Side-chain substitutions in a nanobody modelled against RraB

The target was the ribonuclease E inhibitor RraB from Rhodobacterales, possibly a single domain of the full protein. The site spanned a helical surface and the edge of a neighbouring β-sheet. The structures, and the binding outcomes drawn from them, were all computed rather than measured.

Target sequence: MSWDYEFQKNVTAVTLKELRDSGDLATGAQVTLDLEFLPTDTADADACAKALRTFGYEVEIHEDGMIAASIGNVPLTLEGVWQQEERATKIALDRGYEPDGWGFWEP

Starting nanobody sequence: QVQLQESGGGLVQPGGSLRLSCAASGSISRKPIMGWYRQAPGKQREPVAISFISGVTLYAEPVKGRFTISRDNAQNKVYLQMNSLKPEDTAVYYCWLHGGVRSSSSWGQGTQVTVSS

The predicted pose of the binder on its target:
């Protein structure tokens, strides 16, 4: 069974549109993006964290098993967010982790 | 510290219908995204339907036209009306809530849906 990247991208697209429509963010903002991943029964936390760090993410393995991957200077656009979300999701799925959404914070 | 409680699962024949309910309680953000995911034995968890506070909804392709998500924002409840059920819809269905882009998600314990003759 393959992961439904198109659905994931659509959720991101609507999320960003809703943020802009509500006035919560200025167009053109660059942010630190936090990507969250939950373990499956095949999870390999050290392998996942190592792979994500190799691609430039700052990685924290939480006591509940969640992995958080952070990367700065991300344009808050569908293209900017999805580039990071898709890459990190592929890495995580290969190591037994499933995406669990994302957040951001401004510098 | 969001608690999600699902109900409405069960055994149904192909072509039948079920309605799932999920009540959210605890420290819920002002504009939560709510929805349903499912997981069949030996398979990855997959999305089913997502409802945004604005009323926008997204459906996974296998369920479009058969499933309808709705929500009661005042009571922080979300529902999934499942019609024309097929054996491939057999899975544990999980309620899901995301508090916003600066919040993590919450998951229910799941409710079993079995579609079999």
């Amino acid at each position: 069974m393959s992961w439904d990247y198109e659905f994931q991208k659509n959720v991101t697209a609507v999320t960003l549109k809703e943020l802009r429509d509500s006035g919560d963010l200025a167009t053109g903002a660059q942010v630190t993006l936090d990507l969250e991943f939950l373990p499956t029964d095949t999870a390999d936390a050290d392998a996942c964290a190592k792979a994500l760090r190799t691609f430039g993410y700052e990685v924290e393995i939480h006591e509940d098993g969640m992995i958080a991957a952070s990367i700065g200077n991300v344009p808050l656009t569908l293209e900017g967010v999805w580039q990071q979300e898709e890459r990190a999701t592929k890495i995580a799925l290969d190591r037994g982790y499933e995406p669990d959404g994302w957040g951001f914070w401004e510098p | 510290q969001v608690q999600l409680q699902e109900s409405g699962g069960g055994l149904v024949q192909p072509g039948g219908s079920l309605r799932l309910s999920c009540a959210a309680s605890g420290s819920i953000s002002r504009k939560p995204i709510m929805g349903w995911y499912r997981q069949a034995p030996g398979k990855q968890r997959e999305p089913v339907a997502i409802s945004f506070i604005s009323g926008v909804t997204l459906y996974a392709e296998p369920v479009k036209g058969r499933f309808t998500i709705s929500r009661d924002n005042a009571q922080n409840k979300v529902y999934l009306q499942m019609n024309s059920l097929k054996p491939e819809d057999t899975a544990v269905y999980y309620c899901w809530l995301h508090g916003g882009v600066r919040s993590s998600s919450s998951w229910g314990q799941g409710t079993q849906v079995t579609v079999s003759s």

Residues were numbered sequentially along each chain, without an antibody numbering scheme. Initially, CDR2 of the binder lay against target Phe7, Asn10, Val11, Val14, Thr15 and Glu18, while CDR3 met target Leu19 and the strand from Asp100 to Phe104. Each variant was built on and compared with the working design, the best obtained up to that point.

R30K replaced a CDR1 arginine that had no lasting contact with the target. The variant was predicted to behave as a weaker binder. The lysine kept the positive charge and likewise made no persistent contact, so the interface offered no explanation.

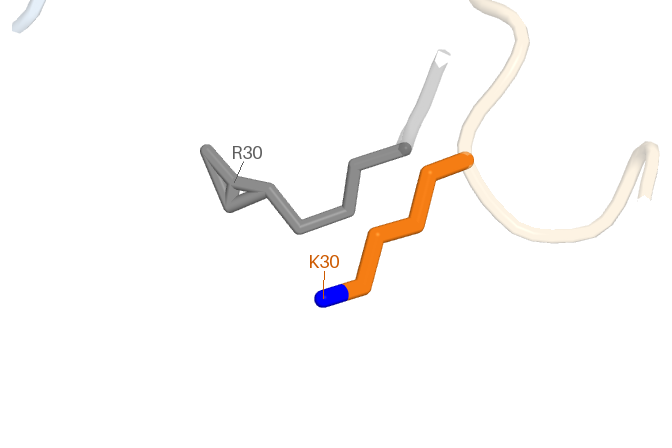
R30K, with no target residue near enough to draw; throughout the close-ups, old side chains are gray, new ones orange and target residues blue. Each close-up shows one of several predicted models, with close polar atoms joined by dashes; the description keeps to bonds found in a majority of the models.

F52Y/Y59F changed two CDR2 aromatics: Phe52, which rested on target Val11, Val14, Thr15 and Glu18, and Tyr59, which grazed target Phe7. The pair lowered predicted affinity. Tyr52 hydrogen-bonded to Thr15 and the Val11 backbone, but binder Val56 lost contact with target Val14. The new bonds may not have repaid the burial of a hydroxyl, although the two substitutions were not separated.

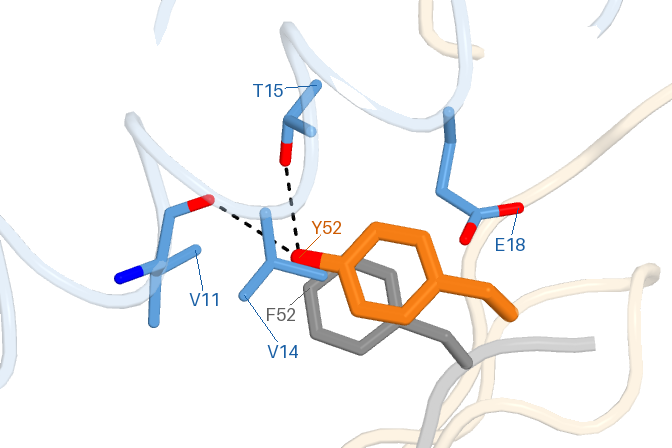
F52Y with target Val11, Val14, Thr15 and Glu18.

I33L altered a CDR1 residue in marginal contact with target Thr15. Relative to the working design, it gave a poorer binder in the prediction. Leu33 brushed target Val11 instead, and the salt bridge from framework Arg45 to target Glu98 disappeared. Moving the side-chain branch may have shifted the nanobody's seating.

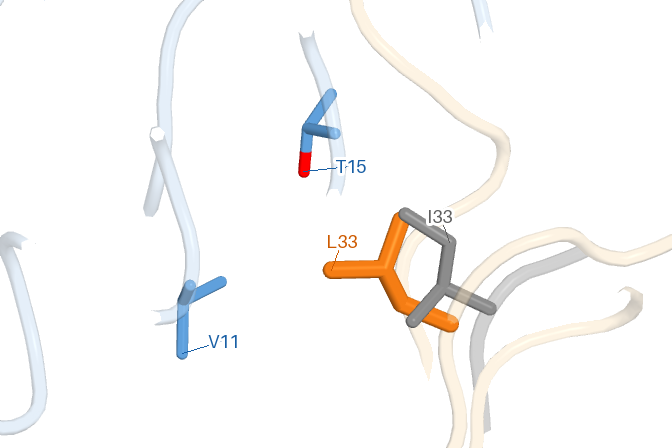
I33L with target Val11 and Thr15.

H98I/S105I changed CDR3 at His98, which lightly touched target Asp100 and Trp102, and at Ser105, which hydrogen-bonded to that aspartate. The modelled grip on the target loosened greatly. The complex could not be placed reliably. Two hydrocarbon side chains probably suited the carboxylate poorly, though neither was tested alone.

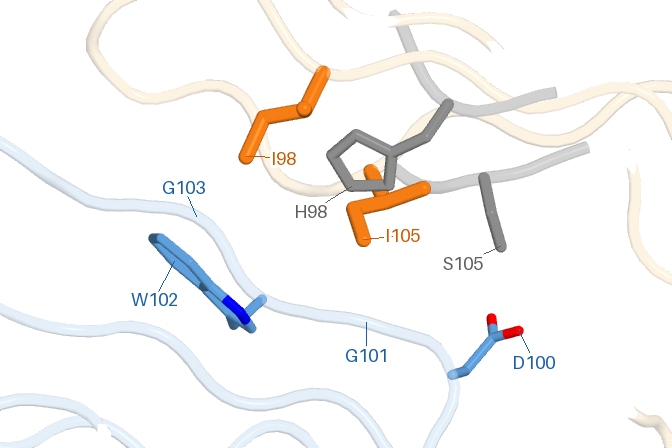
S105I and H98I with target Asp100, Gly101, Trp102 and Gly103.

F52T removed the CDR2 ring that covered target Val11, Val14, Thr15 and Glu18. Predicted binding fell sharply. Thr52 retained Val14 and hydrogen-bonded to Glu18, but no longer reached Val11 or Thr15. CDR1 gained contacts, including a salt bridge from Arg30 to target Asp24, while the Arg45 bridge was lost. These gains apparently could not replace a broad nonpolar face against the helix.

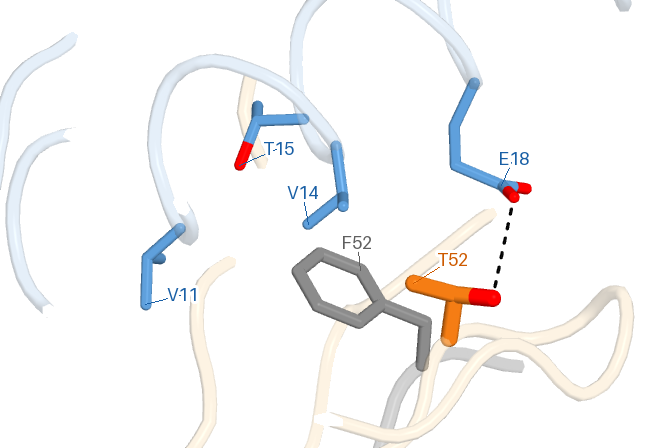
F52T with target Val11, Val14, Thr15 and Glu18.

V56P replaced a CDR2 valine lying against target Val14. With this substitution, binding was expected to drop steeply. Pro56 still met Val14, but CDR1 acquired contacts with target Thr15 and Ser22, the binder's Ile53 backbone bonded to target Glu18, and the Arg45 bridge was lost. Proline restricts the backbone and lacks an amide hydrogen, so it may have distorted the loop.

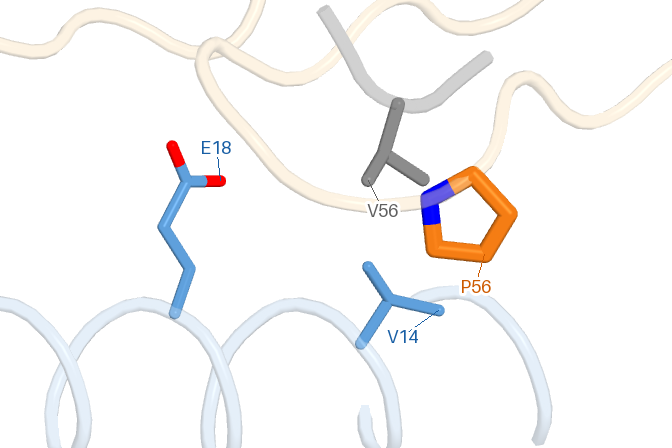
V56P with target Val14 and Glu18.

V101G/R102E/S103P rewrote three CDR3 positions. Val101 had contacted target Leu19, Trp102 and Phe104 and formed backbone hydrogen bonds with Gly103 and Phe104. Binder Arg102 had only skimmed target residues 104 to 106, and Ser103 had no stable partner. The variant behaved as an improved binder in the model and became the working design. Binder Gly101 kept the backbone bond to Phe104, Glu102 remained peripheral, and Pro103 settled against target Glu36 and Gly103. Binder Ser105 added a bond to the target Asp100 backbone. A flexible glycine near a rigid proline may have fitted the loop to the strand, but the individual contributions were unresolved.

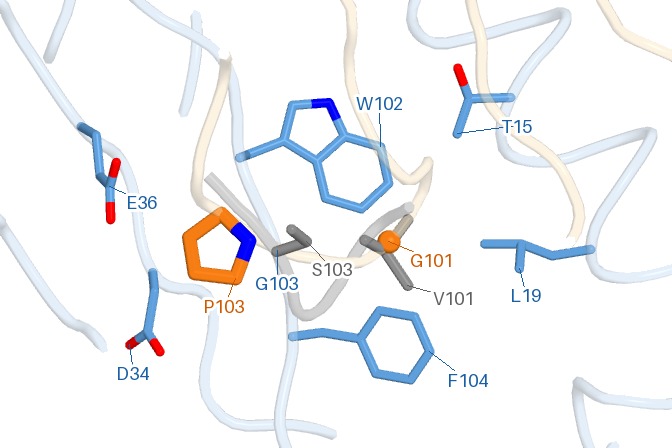
V101G and S103P with target Thr15, Leu19, Asp34, Glu36, Trp102, Gly103 and Phe104.

Y59F/G101I/S105H changed binder Tyr59, at the fringe of target Phe7; Gly101, backbone-bonded to target Phe104; and Ser105, bonded to both the side chain and backbone of target Asp100. The combination greatly weakened predicted affinity. Ile101 kept the backbone bond and added contact with Leu19 and Phe104, whereas His105 lay against Asp100 but bonded only to its backbone. Loss of the serine's bond to the carboxylate was one plausible cause.

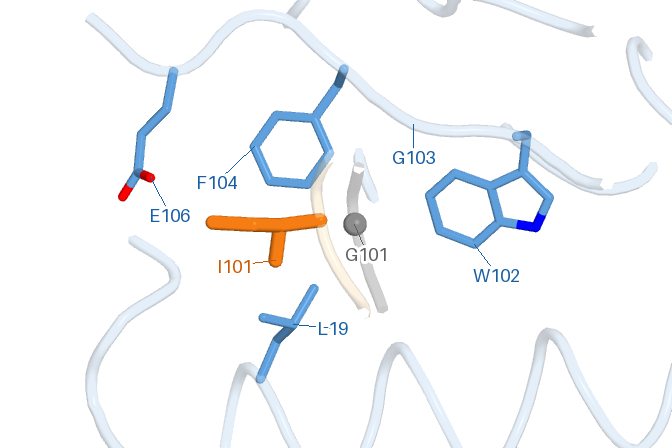
G101I with target Leu19, Trp102, Gly103, Phe104 and Glu106.

G101D/P103W/S105G replaced three CDR3 residues that engaged, respectively, target Phe104, target Glu36 and Gly103, and target Asp100. The result was a poorer predicted binder than the working design. Asp101 held no lasting contact, Trp103 lay on target Gly103 and Trp105, and Gly105 bonded to Asp100 only through the backbones. A charge near the nonpolar Leu19 and Phe104 of the target may have been unfavorable, as may the missing serine hydroxyl.

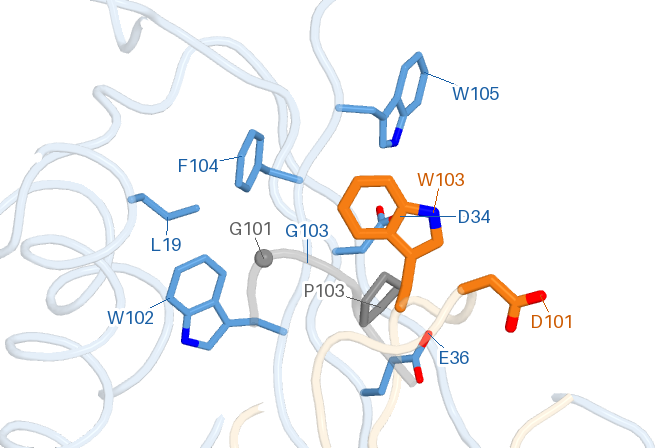
P103W and G101D with target Leu19, Asp34, Glu36, Trp102, Gly103, Phe104 and Trp105.

I33V/H98S/G101T altered binder Ile33, just within reach of target Thr15; His98, loosely beside target residues 100 to 102; and Gly101, bonded to target Phe104. The computed grip loosened markedly. Thr101 preserved the backbone bond and contacted Leu19 and Phe104, but the shorter Val33 and Ser98 no longer held any contact. Light contacts may therefore have mattered, although the threonine could also have contributed.

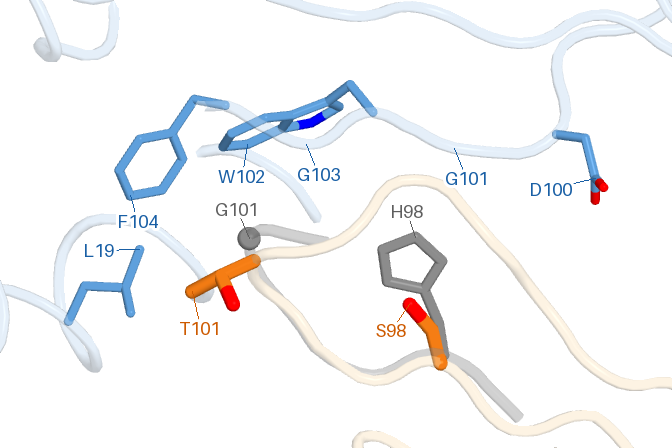
G101T and H98S with target Leu19, Asp100, Gly101, Trp102, Gly103 and Phe104.

Y59L/W96Y/E102F changed three binder residues with only glancing contacts: Tyr59 with target Phe7, Trp96 with target Asp100, and Glu102 with target Trp102 and Gly103. Modelled binding went down substantially. All three replacements remained peripheral, and binder His98 even gained a bond to the target Trp102 backbone. The contacts did not account for the decline.

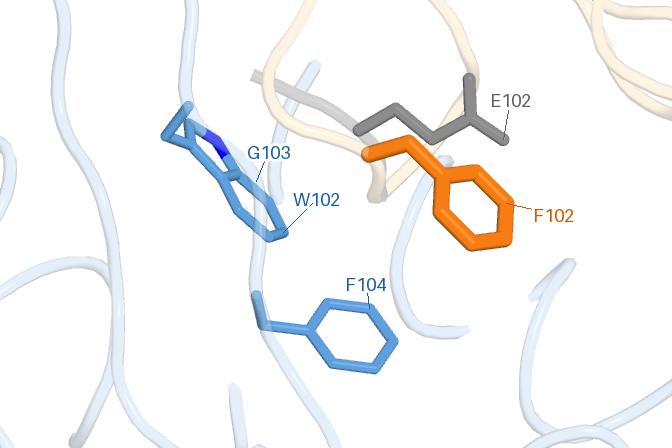
E102F with target Trp102, Gly103 and Phe104.

I50K replaced a CDR2 isoleucine seated against target Phe7. On applying it, binding was predicted to fall heavily. No dependable binding arrangement emerged. The likely reason was the cost of burying a charged amine where a hydrocarbon had covered the aromatic ring.

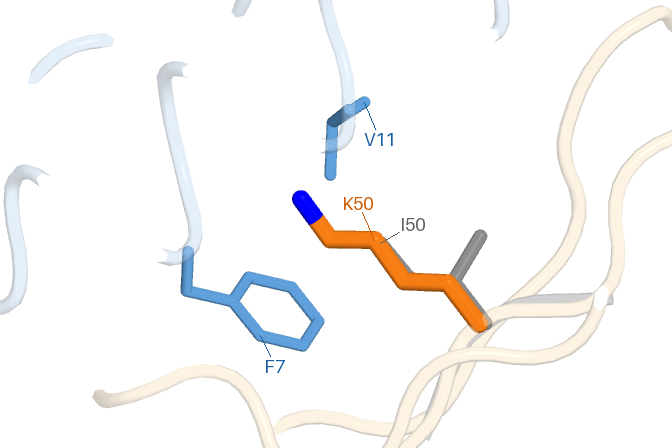
I50K, overlaid on the earlier design's pose, with target Phe7 and Val11.

G100A added a methyl group to a CDR3 glycine that scarcely reached target Thr15 and Leu19. The variant was computed to be an improved binder and was carried forward. Ala100 made firmer contact with Leu19, while binder His98 came to rest on target Gly101 and hydrogen-bonded to the target Trp102 backbone. The methyl probably filled a small nonpolar gap and may also have steadied the loop.

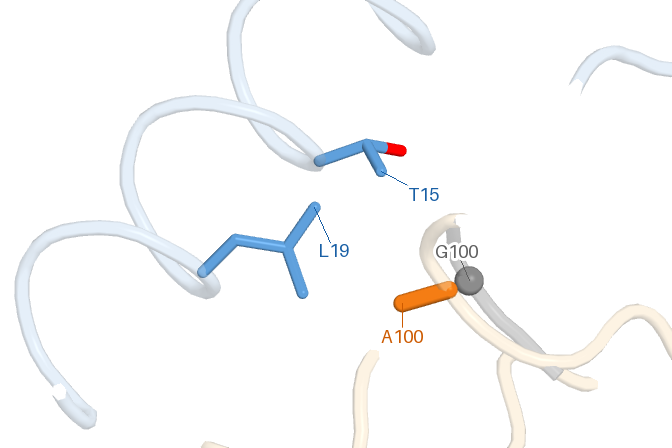
G100A with target Thr15 and Leu19.

F52R/S54R/Y59A changed CDR2 at Phe52, which covered the target helix; Ser54, hydrogen-bonded to target Glu18; and Tyr59, at the edge of target Phe7. Predicted affinity was severely reduced. The model found no trustworthy placement. Although arginine can pair with glutamate, two long charged side chains probably fitted badly beside the target's valines, and the loss of the phenyl ring may have been enough by itself.

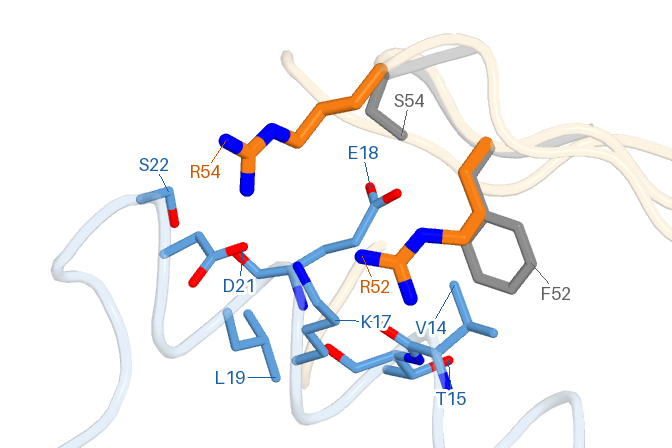
F52R and S54R, overlaid on the earlier design's pose, with target Val14, Thr15, Lys17, Glu18, Leu19, Asp21 and Ser22.

F52M/E102Y replaced the same binder phenylalanine together with Glu102, which brushed target Trp102 and Gly103. Compared with the working design, the variant was predicted to bind less well. Met52 kept target Val14, Thr15 and Glu18 but missed Val11, and Tyr102 stayed marginal. Binder residues 53 and 54 gained contacts with Glu18, while Leu58 lost Val14. This suggested that a flexible chain covered the helix less completely than the ring, though a contribution from Tyr102 was not excluded.

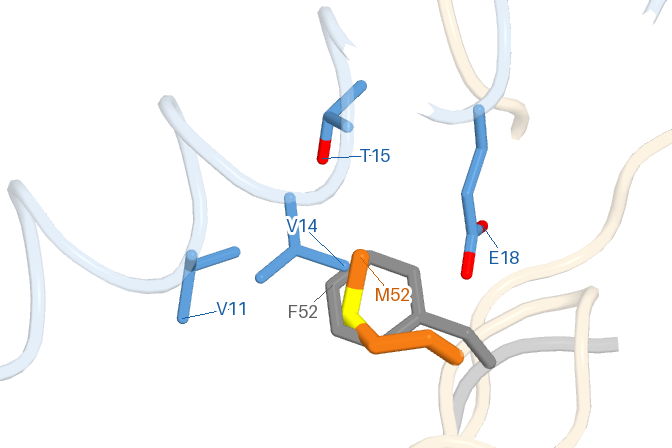
F52M with target Val11, Val14, Thr15 and Glu18.

I53L/S104G changed Ile53 in CDR2, which grazed target Glu18, and Ser104 in CDR3, which grazed target Glu36 and Asp100. The predicted grip tightened, and this variant became the working design. Leu53 remained marginal, whereas Gly104 formed a backbone-to-backbone hydrogen bond with Asp100 and the backbone of binder Ser105 added another bond to that residue. Glycine may have let the loop turn closer to the strand, but its effect was not isolated from that of Leu53.

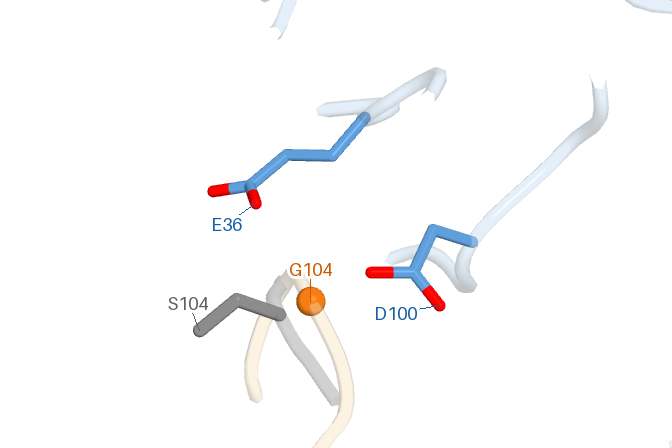
S104G with target Glu36 and Asp100.

L58N/G101A/G104N replaced binder Leu58, which spanned target Phe7, Asn10, Val11 and Val14, and the two glycines backbone-bonded to target Phe104 and Asp100. Computed binding went down by a large margin. The position of the nanobody became uncertain. A polar amide on the hydrophobic patch, reduced freedom in CDR3, or both could have been responsible.

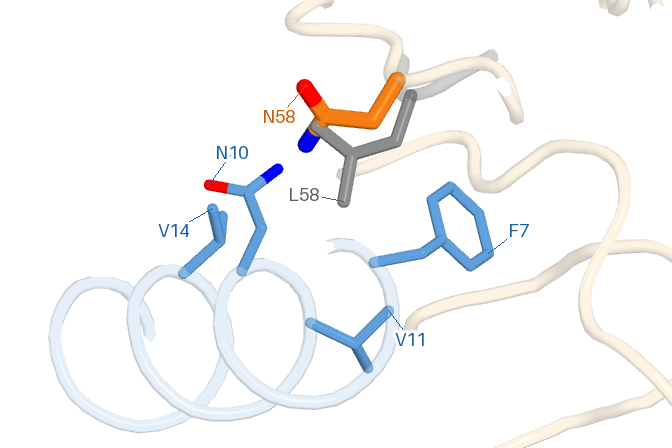
L58N with target Phe7, Asn10, Val11 and Val14.

E102Q neutralized a CDR3 glutamate in slight contact with target Trp102 and Gly103. With this substitution, binding was expected to stay about level, and the working design was kept. Gln102 made the same light contacts, and binder Lys31 gained contact with target Asp24. The negative charge at this position appeared to matter little.

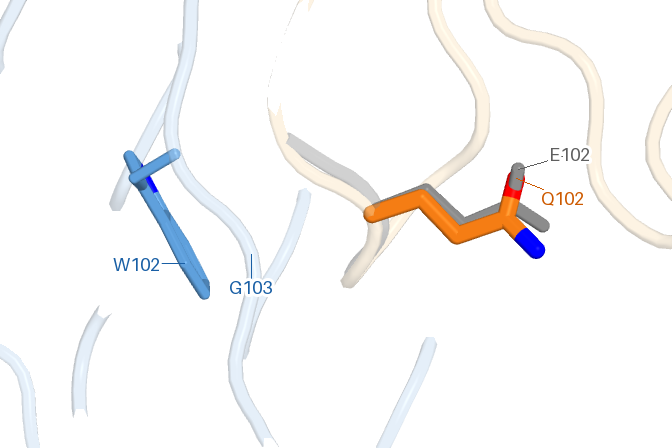
E102Q with target Trp102 and Gly103.

The best design overall carried I53L/G100A/V101G/R102E/S103P/S104G. It was predicted to bind far better than the starting nanobody, with a confidently modelled interface.

Final sequence: QVQLQESGGGLVQPGGSLRLSCAASGSISRKPIMGWYRQAPGKQREPVAISFLSGVTLYAEPVKGRFTISRDNAQNKVYLQMNSLKPEDTAVYYCWLHGAGEPGSSWGQGTQVTVSS

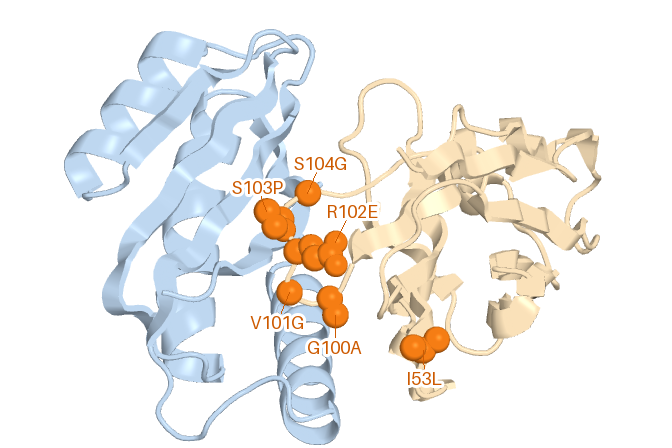
The final complex, with the target in pale blue, the binder in pale orange and side chains that differ from the start as orange spheres.

On the target helix, the predictions favored nonpolar coverage of Phe7, Val11 and Val14. The binder supplied this through Pro47 and Ile50 against Phe7, Val56 against Val14, Leu58 across all three, and Phe52 extending from Val11 to Glu18. Binder Ser54 provided a small polar partner for Glu18, and Lys31 paired with target Asp24 in the final model. Lysine at binder position 50, proline at 56 and every variant that replaced Phe52 were disfavored.

Along the target strand, the predictions favored a compact CDR3 rich in hydrogen bonds. Binder Gly101 and Gly104 bonded through their backbones to target Phe104 and Asp100, Pro103 lay against target Asp34, Glu36 and Gly103, and His98 bonded to the target Trp102 backbone. Ser105 and Trp107 of the binder supplied further partners for Asp100. Alanine was preferred to glycine at binder position 100, although its contact with target Leu19 was not evident in the final model. Variants that replaced His98 or Ser105, or enlarged either glycine, all fared worse, albeit always with other substitutions present. The predictions thus favored keeping the helix covered and the loop close to the strand over adding bulk or contacts for their own sake.